Biochemist: Which surface does this antibody Fv cover on its target, an ester cyclase from Actinomycetes?

Target: MTANKAVVKRFHEAANSGDMAELAKTIDEVVHPDAVIRTPLPIDTTGPEALKQIWAALFAIYPDIHLTVEDVIAEGDKVVTRTTVRGTHRGEFMGVAPTGKPVTYNEMFMFRFTDGRIVETWGVVDVYAQMKQIGVLPA

Starting design: VH: EVQLVQSGAEVKKPGSSVKVSCKASGGTFRKYSFNWVRQAPGQGLEWMGGIFLIFGIANYAQKFQGRVTITADESTSTAYMELSSLRSEDTAVYFCARGDWLSPFAFDIWGQGTMVTVSS VL: QSVLTQPPSASGTPGLRVTISCSGSSSNSENLYVNWYQHLPGTAPKLLIHSNDKRPSGVPDRFSGSKSGTSASLAISGLQSEDEADYYCAAWDPSLASLVFGGGTKLTVL

Predicted structure:
Amino acid sequence: MTANKAVVKRFHEAANSGDMAELAKTIDEVVHPDAVIRTPLPIDTTGPEALKQIWAALFAIYPDIHLTVEDVIAEGDKVVTRTTVRGTHRGEFMGVAPTGKPVTYNEMFMFRFTDGRIVETWGVVDVYAQMKQIGVLPA
Amino acid sequence: EVQLVQSGAEVKKPGSSVKVSCKASGGTFRKYSFNWVRQAPGQGLEWMGGIFLIFGIANYAQKFQGRVTITADESTSTAYMELSSLRSEDTAVYFCARGDWLSPFAFDIWGQGTMVTVSS
Amino acid sequence: QSVLTQPPSASGTPGLRVTISCSGSSSNSENLYVNWYQHLPGTAPKLLIHSNDKRPSGVPDRFSGSKSGTSASLAISGLQSEDEADYYCAAWDPSLASLVFGGGTKLTVL
């Protein structure tokens, strides 16, 4: 396992702990202060703070969120993950009150590294699957 | 400050189409949903559909599916609603309304309304 | 089908309290977030309450919302003549993937 793969593994383990304090500590340790966190979400910050805001929202919506890492590919300074995300809709999402429904969706992220720290993330998240499963879009 | 300004009143014939514009000022256009709500004479408010600009996805009330198209132009900060195959019962005031991405169906800013009259 | 039912009219006395009800008819309406709008005919609607009980900035605190089960309520304390308007409840119904408005309540201040 490359050092960069190990950092990505550590990040996913912290996320799967369900403990925002543990995840925030891990983010501060492995994410560069000036990291570019690419997200369609209208987050006004960058770096570790942007990522913490995204995950705080995810924990609020899906308190039992779990990421199954299906594939990890590393080349050069980049690590790509393919994950299956599962959770239960327990918090408000896009104006929809908690439905209690199980949700499953796929995502892929690329993590770019400098000196063992994440300096950039890109990702594709299947928001369409989420929206259909919770009733923001027709089934 | 933050405003939604709609195009002016229109008189249309049955079978035609109308396109109403809604120009946003005073804010970041992309982070909002833009929704269209109409009120026919003597009737209540009726949601027609909206667009989530963050995701580029439009959603329509079943009643209007196939007749309504909602689009947006980020370069001009303008949302549009086009209603085709107009009937006399489409005579109404058409409002655009804004919600943020977290609460896209709680409309904090509304346009002034556009009267559309459908008559022969 | 989700229907939000409001009384077609209500009346209140200046300085006193009035409530306006909004009742859902489907089993999933118990879990809906209800918003409230004030609408003076000839003007744009105004958001008074969102997410059942939250008041946007600039809305006087004499307006309050609550929800219990399938029933939501807008309360107006210290009723004023300018509160005479139409009031609509609304909720996103995920089973319809649609925003549903109540029929509206015309409030008269006597």

Structural biologist: A largely hydrophobic patch: loops around Pro42, Met94 and Val136, plus helical residues including Val127 and Met131. Structures and binding effects here are computed, not measured, and may be mistaken. H: and L: mark the antibody's heavy and light chains, each numbered sequentially; unprefixed residues are the target's.

Biochemist: What does H:F52L/H:I57L/L:S51D do?

Structural biologist: It ranks lower than the start, which remains the working design. In CDR-H2, H:Phe52 packs against Met94, Met131 and Val136; leucine keeps only Met94, though H:Leu57 adds Tyr128 and Met131. L:Asp51 also brings negative charge near Glu92. Lost ring packing or repulsion could be responsible.

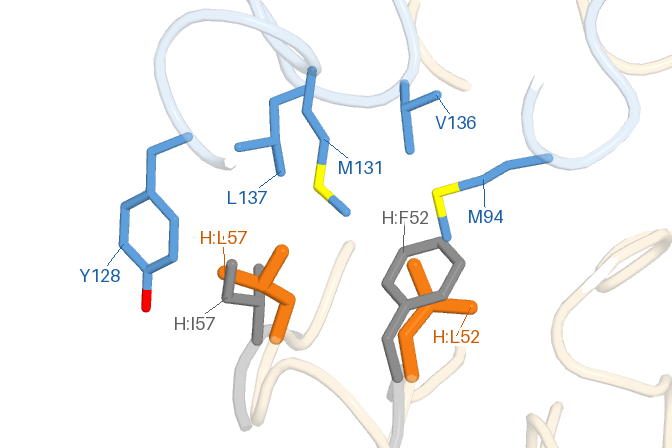
H:F52L/H:I57L near Met94, Met131 and Leu137, with old side chains gray, new ones orange and target residues blue. These views use one predicted model apiece and draw its polar contacts as dashes; the discussion ignores those that don't recur across predictions.

Biochemist: And H:F55Y/L:L32F?

Structural biologist: The pair is expected to be a weaker binder. With its added hydroxyl, H:Tyr55 keeps Val127 but trades Met94 for Met131, and H:Lys31 loses Pro42. L:Phe32 only grazes Ala97. The hydroxyl may suit this greasy patch poorly.

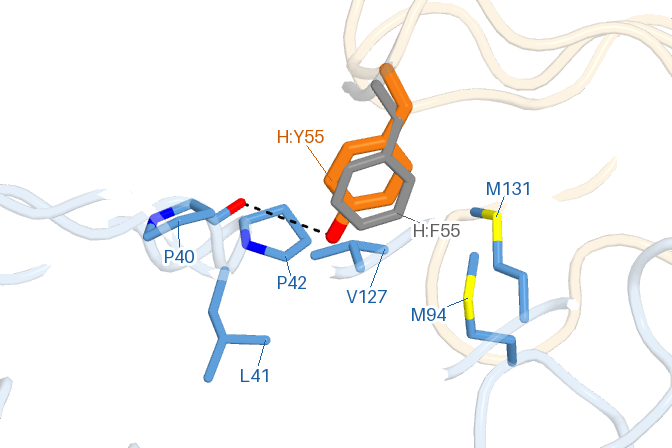
H:F55Y beside Met94, Val127 and Met131.

Biochemist: How about H:F52R/H:N59L/L:Y33L?

Structural biologist: That trial ranks worse. Charged H:Arg52 only skims the hydrophobic residues that phenylalanine rests on, and H:Leu59 cannot make asparagine's hydrogen bond to the Val136 backbone. L:Trp92 loses its Gly135 hydrogen bond too. These losses probably outweigh L:Leu33's added contacts with Gly95 and Val96.

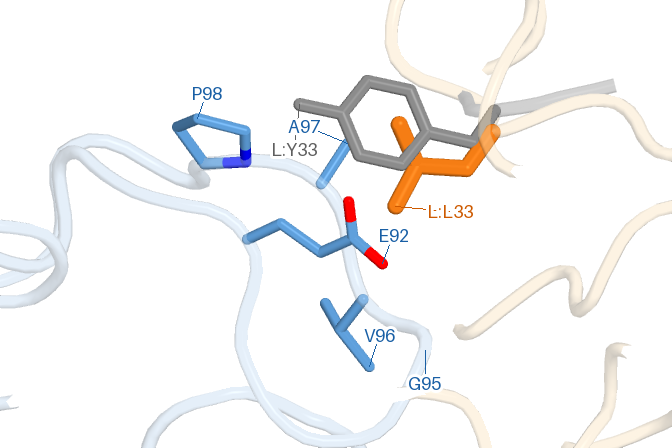
L:Y33L with the loop from Glu92 to Pro98.

Biochemist: What happens with H:S103G/L:D53N/L:L99I?

Structural biologist: It ranks far lower, with no reliable placement on the target. H:Ser103 only brushes Glu92 and Gly95, and neither light-chain position has a steady contact, so contacts explain little. Glycine might loosen CDR-H3.

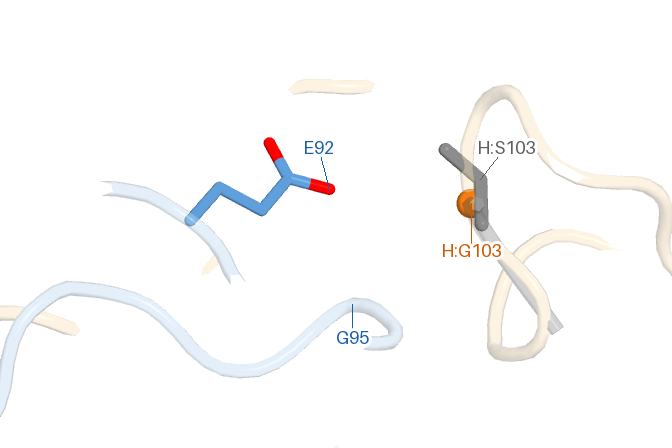
H:S103G laid onto the earlier design's pose, near Glu92 and Gly95.

Biochemist: And H:L102F/H:S103T/L:Y33A?

Structural biologist: This is predicted to be damaging. H:Phe102 keeps the backbone hydrogen bond to Gly95, and H:Thr103 remains marginal. Alanine removes the CDR-L1 ring lying against Glu92 and Ala97, while H:Phe55 loses Met94 and two contacts with Leu137 disappear. Thinner packing is a plausible cause.

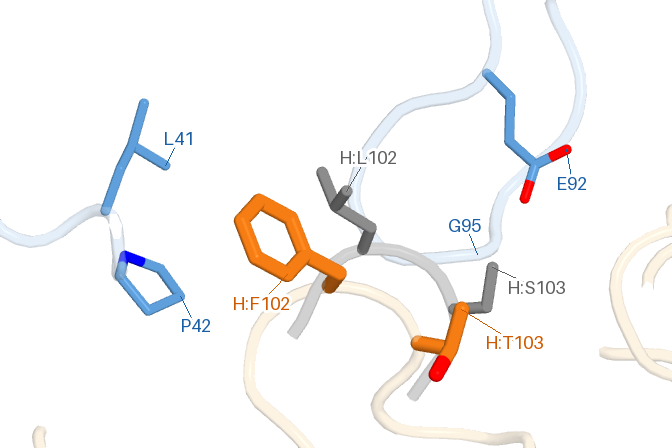
H:L102F/H:S103T near Pro42, Glu92 and Gly95.

Biochemist: What comes of H:F52T/H:P104F/L:Y33M?

Structural biologist: It ranks much worse, and the modelled complex is uncertain. Two aromatic contact residues go, along with the CDR-H3 proline resting on Met94. Any of these could unsettle the fit.

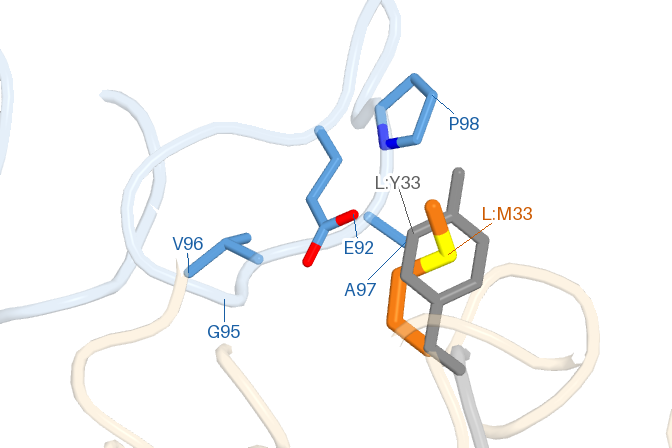
L:Y33M beside Glu92, Gly95 and Ala97.

Biochemist: And L:Y33A/L:P94V?

Structural biologist: A much weaker binder is expected, with no dependable pose. Besides losing the tyrosine, it replaces the CDR-L3 proline that meets Val96 and Gly135. The earlier L:Ala33 variant keeps a pose, so that mutation's partners seem to matter.

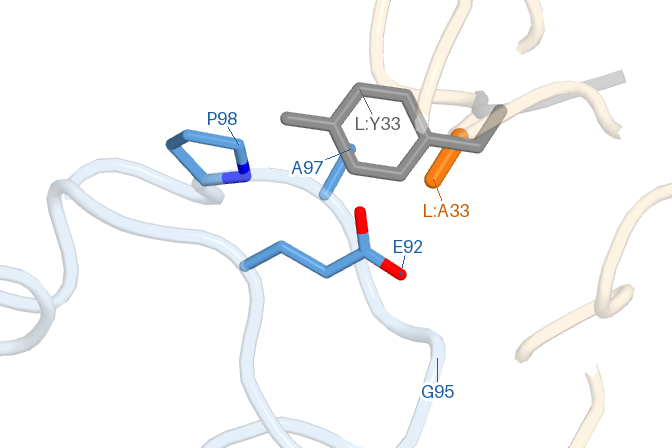
L:Y33A near Glu92, Ala97 and Pro98.

Biochemist: How does H:K31L/H:S103Y/H:P104L fare?

Structural biologist: It ranks far lower and finds no convincing pose. H:Lys31 originally lies against Pro42, and H:Pro104 against Met94. A bulky tyrosine next to the lost proline may distort CDR-H3.

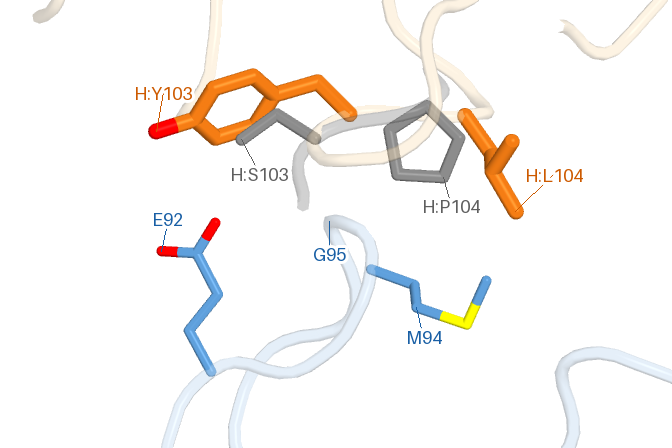
H:S103Y/H:P104L near Glu92, Met94 and Gly95.

Biochemist: What about H:K31R/H:L102Q?

Structural biologist: This is expected to be a much stronger binder and becomes the working design. In CDR-H1, H:Arg31 keeps the Pro42 packing, adding a hydrogen bond to that residue's backbone and a salt bridge with Asp44. H:Gln102 retains the backbone bond to Gly95. Arginine's long reach and multiple hydrogen-bond donors offer an explanation, though neither mutation is tested alone.

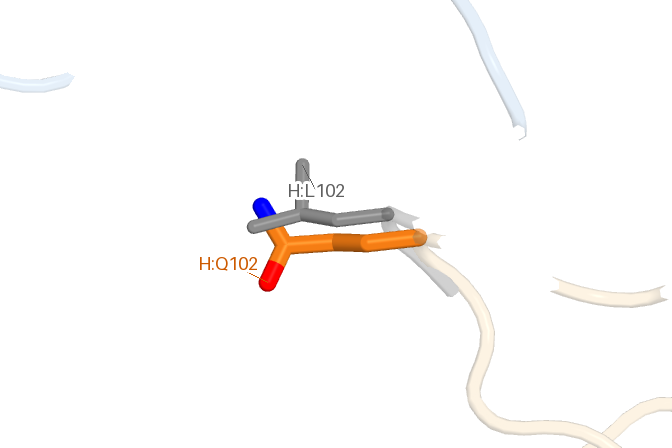
H:L102Q, with no target residue close enough to draw.

Biochemist: From there, what does H:I57V/H:S103P/L:Y33P do?

Structural biologist: It ranks far worse, without a trustworthy pose. Valine shortens a side chain touching Tyr128 and Leu137, and the ring against Glu92, Gly95 and Ala97 is lost. Two new prolines could also strain the binding loops.

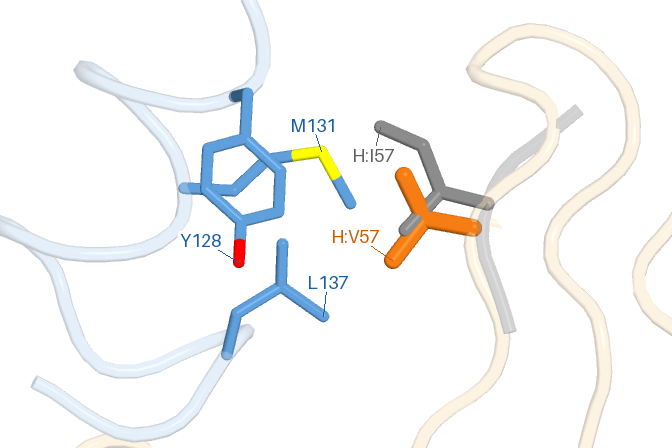
H:I57V laid onto the earlier design's pose, near Tyr128, Met131 and Leu137.

Biochemist: And H:F52Y/L:L32F/L:P94V?

Structural biologist: These are predicted to be advantageous and join the working design. H:Tyr52 preserves the ring's contacts with Met94, Met131 and Val136. L:Phe32 grazes Ala97, and L:Val94 exchanges proline's packing for lighter, wider contact. Elsewhere, H:Phe55 gains Leu41, H:Ile57 gains Met131, and L:Asn31 hydrogen-bonds to the Pro98 backbone, suggesting a better overall fit. Both light-chain mutations also appear in lower-ranked variants, so context seems important.

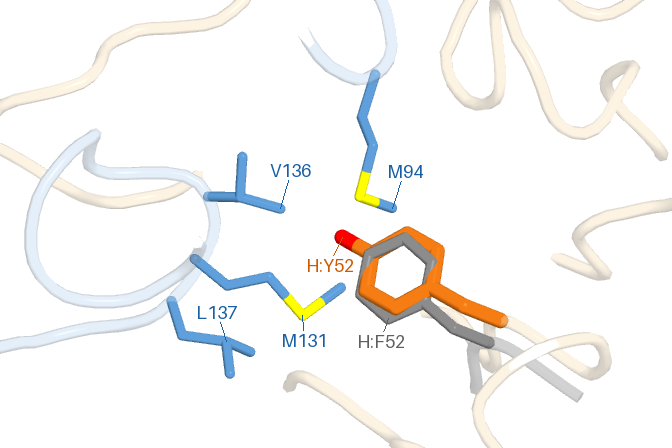
H:F52Y beside Met94, Met131 and Val136.

Biochemist: What follows from H:N59Y/L:W92I?

Structural biologist: The design ranks much lower, its placement unresolved. H:Asn59 and L:Trp92 hydrogen-bond to the backbone of Val136 and Gly135, respectively. Isoleucine lacks tryptophan's donor and broad face against Val96 and Val136, while tyrosine may be too long to replace asparagine.

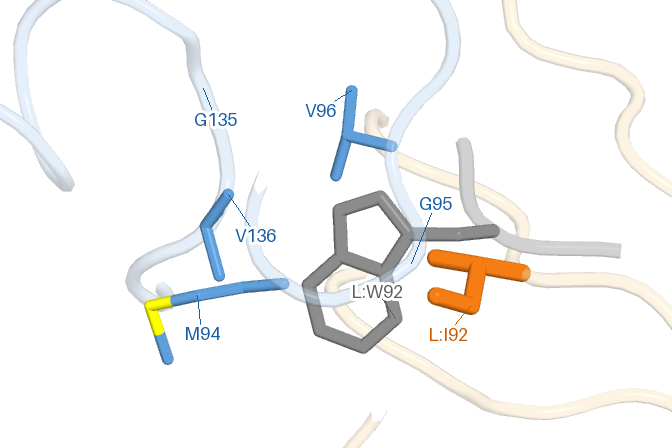
L:W92I near Val96, Gly135 and Val136.

Biochemist: And H:R30Q/H:I54L/H:F55I?

Structural biologist: That combination ranks lower. H:Ile55 touches Met131 but gives up the ring's contacts with Leu41, Met94 and Val127. H:Leu54 shifts from Leu41 and Pro42 to Pro40, and H:Gln30 loses arginine's faint Pro40 contact. Removing the ring may unseat CDR-H2.

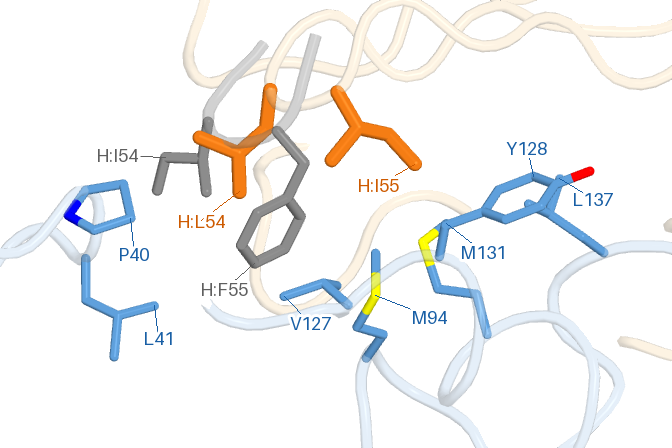
H:F55I/H:I54L near Pro40, Leu41, Met94 and Val127.

Biochemist: How about H:R30F/H:I54L/H:F105H?

Structural biologist: It ranks higher and becomes the working design. Here, beside an intact H:Phe55, H:Leu54 keeps isoleucine's contacts with Leu41 and Pro42. H:Phe30 merely brushes Pro40, as arginine does. H:His105 touches Val136 more lightly than phenylalanine, and H:Phe55 loses Leu41. The contacts do not explain the gain.

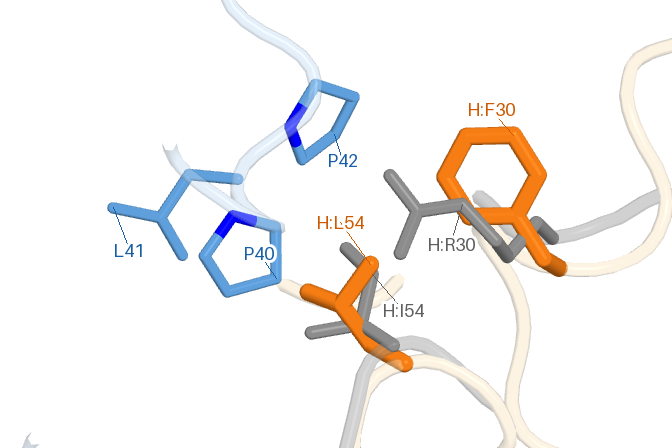
H:I54L/H:R30F beside Pro40, Leu41 and Pro42.

Biochemist: Which design is best overall?

Structural biologist: That one, carrying H:R30F/H:K31R/H:F52Y/H:I54L/H:L102Q/H:F105H/L:L32F/L:P94V. It ranks far better than the start, with a confidently predicted interface.

Final design: VH: EVQLVQSGAEVKKPGSSVKVSCKASGGTFFRYSFNWVRQAPGQGLEWMGGIYLLFGIANYAQKFQGRVTITADESTSTAYMELSSLRSEDTAVYFCARGDWQSPHAFDIWGQGTMVTVSS VL: QSVLTQPPSASGTPGLRVTISCSGSSSNSENFYVNWYQHLPGTAPKLLIHSNDKRPSGVPDRFSGSKSGTSASLAISGLQSEDEADYYCAAWDVSLASLVFGGGTKLTVL

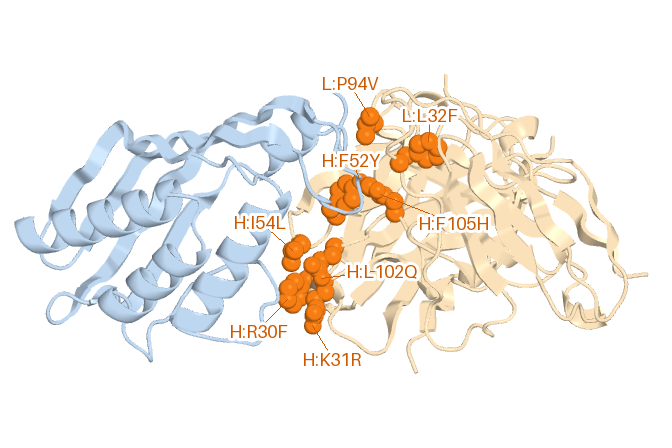
The final complex, target pale blue and binder pale orange, with side chains that differ from the start as orange spheres.

Biochemist: So what does this target want?

Structural biologist: The predictions favor aromatic rings on its hydrophobic core patch: H:Tyr52 over Met94, Met131 and Val136, and H:Phe55 against Met94 and Val127. H:Leu54 and H:Trp101 cover Leu41 and Pro42, H:Ile57 reaches Leu137, and L:Tyr33 lines the Glu92 loop. H:Arg31 suits Pro42, although its Asp44 salt bridge does not persist in the final model.

They also favor hydrogen bonds to exposed backbone, from H:Asn59, L:Trp92 and the main chain of H:Gln102. Since the mutations come in groups, the cautions are inferences: avoid stripping those rings or side-chain donors, placing acid near Glu92, or replacing H:Ser103 and H:Pro104.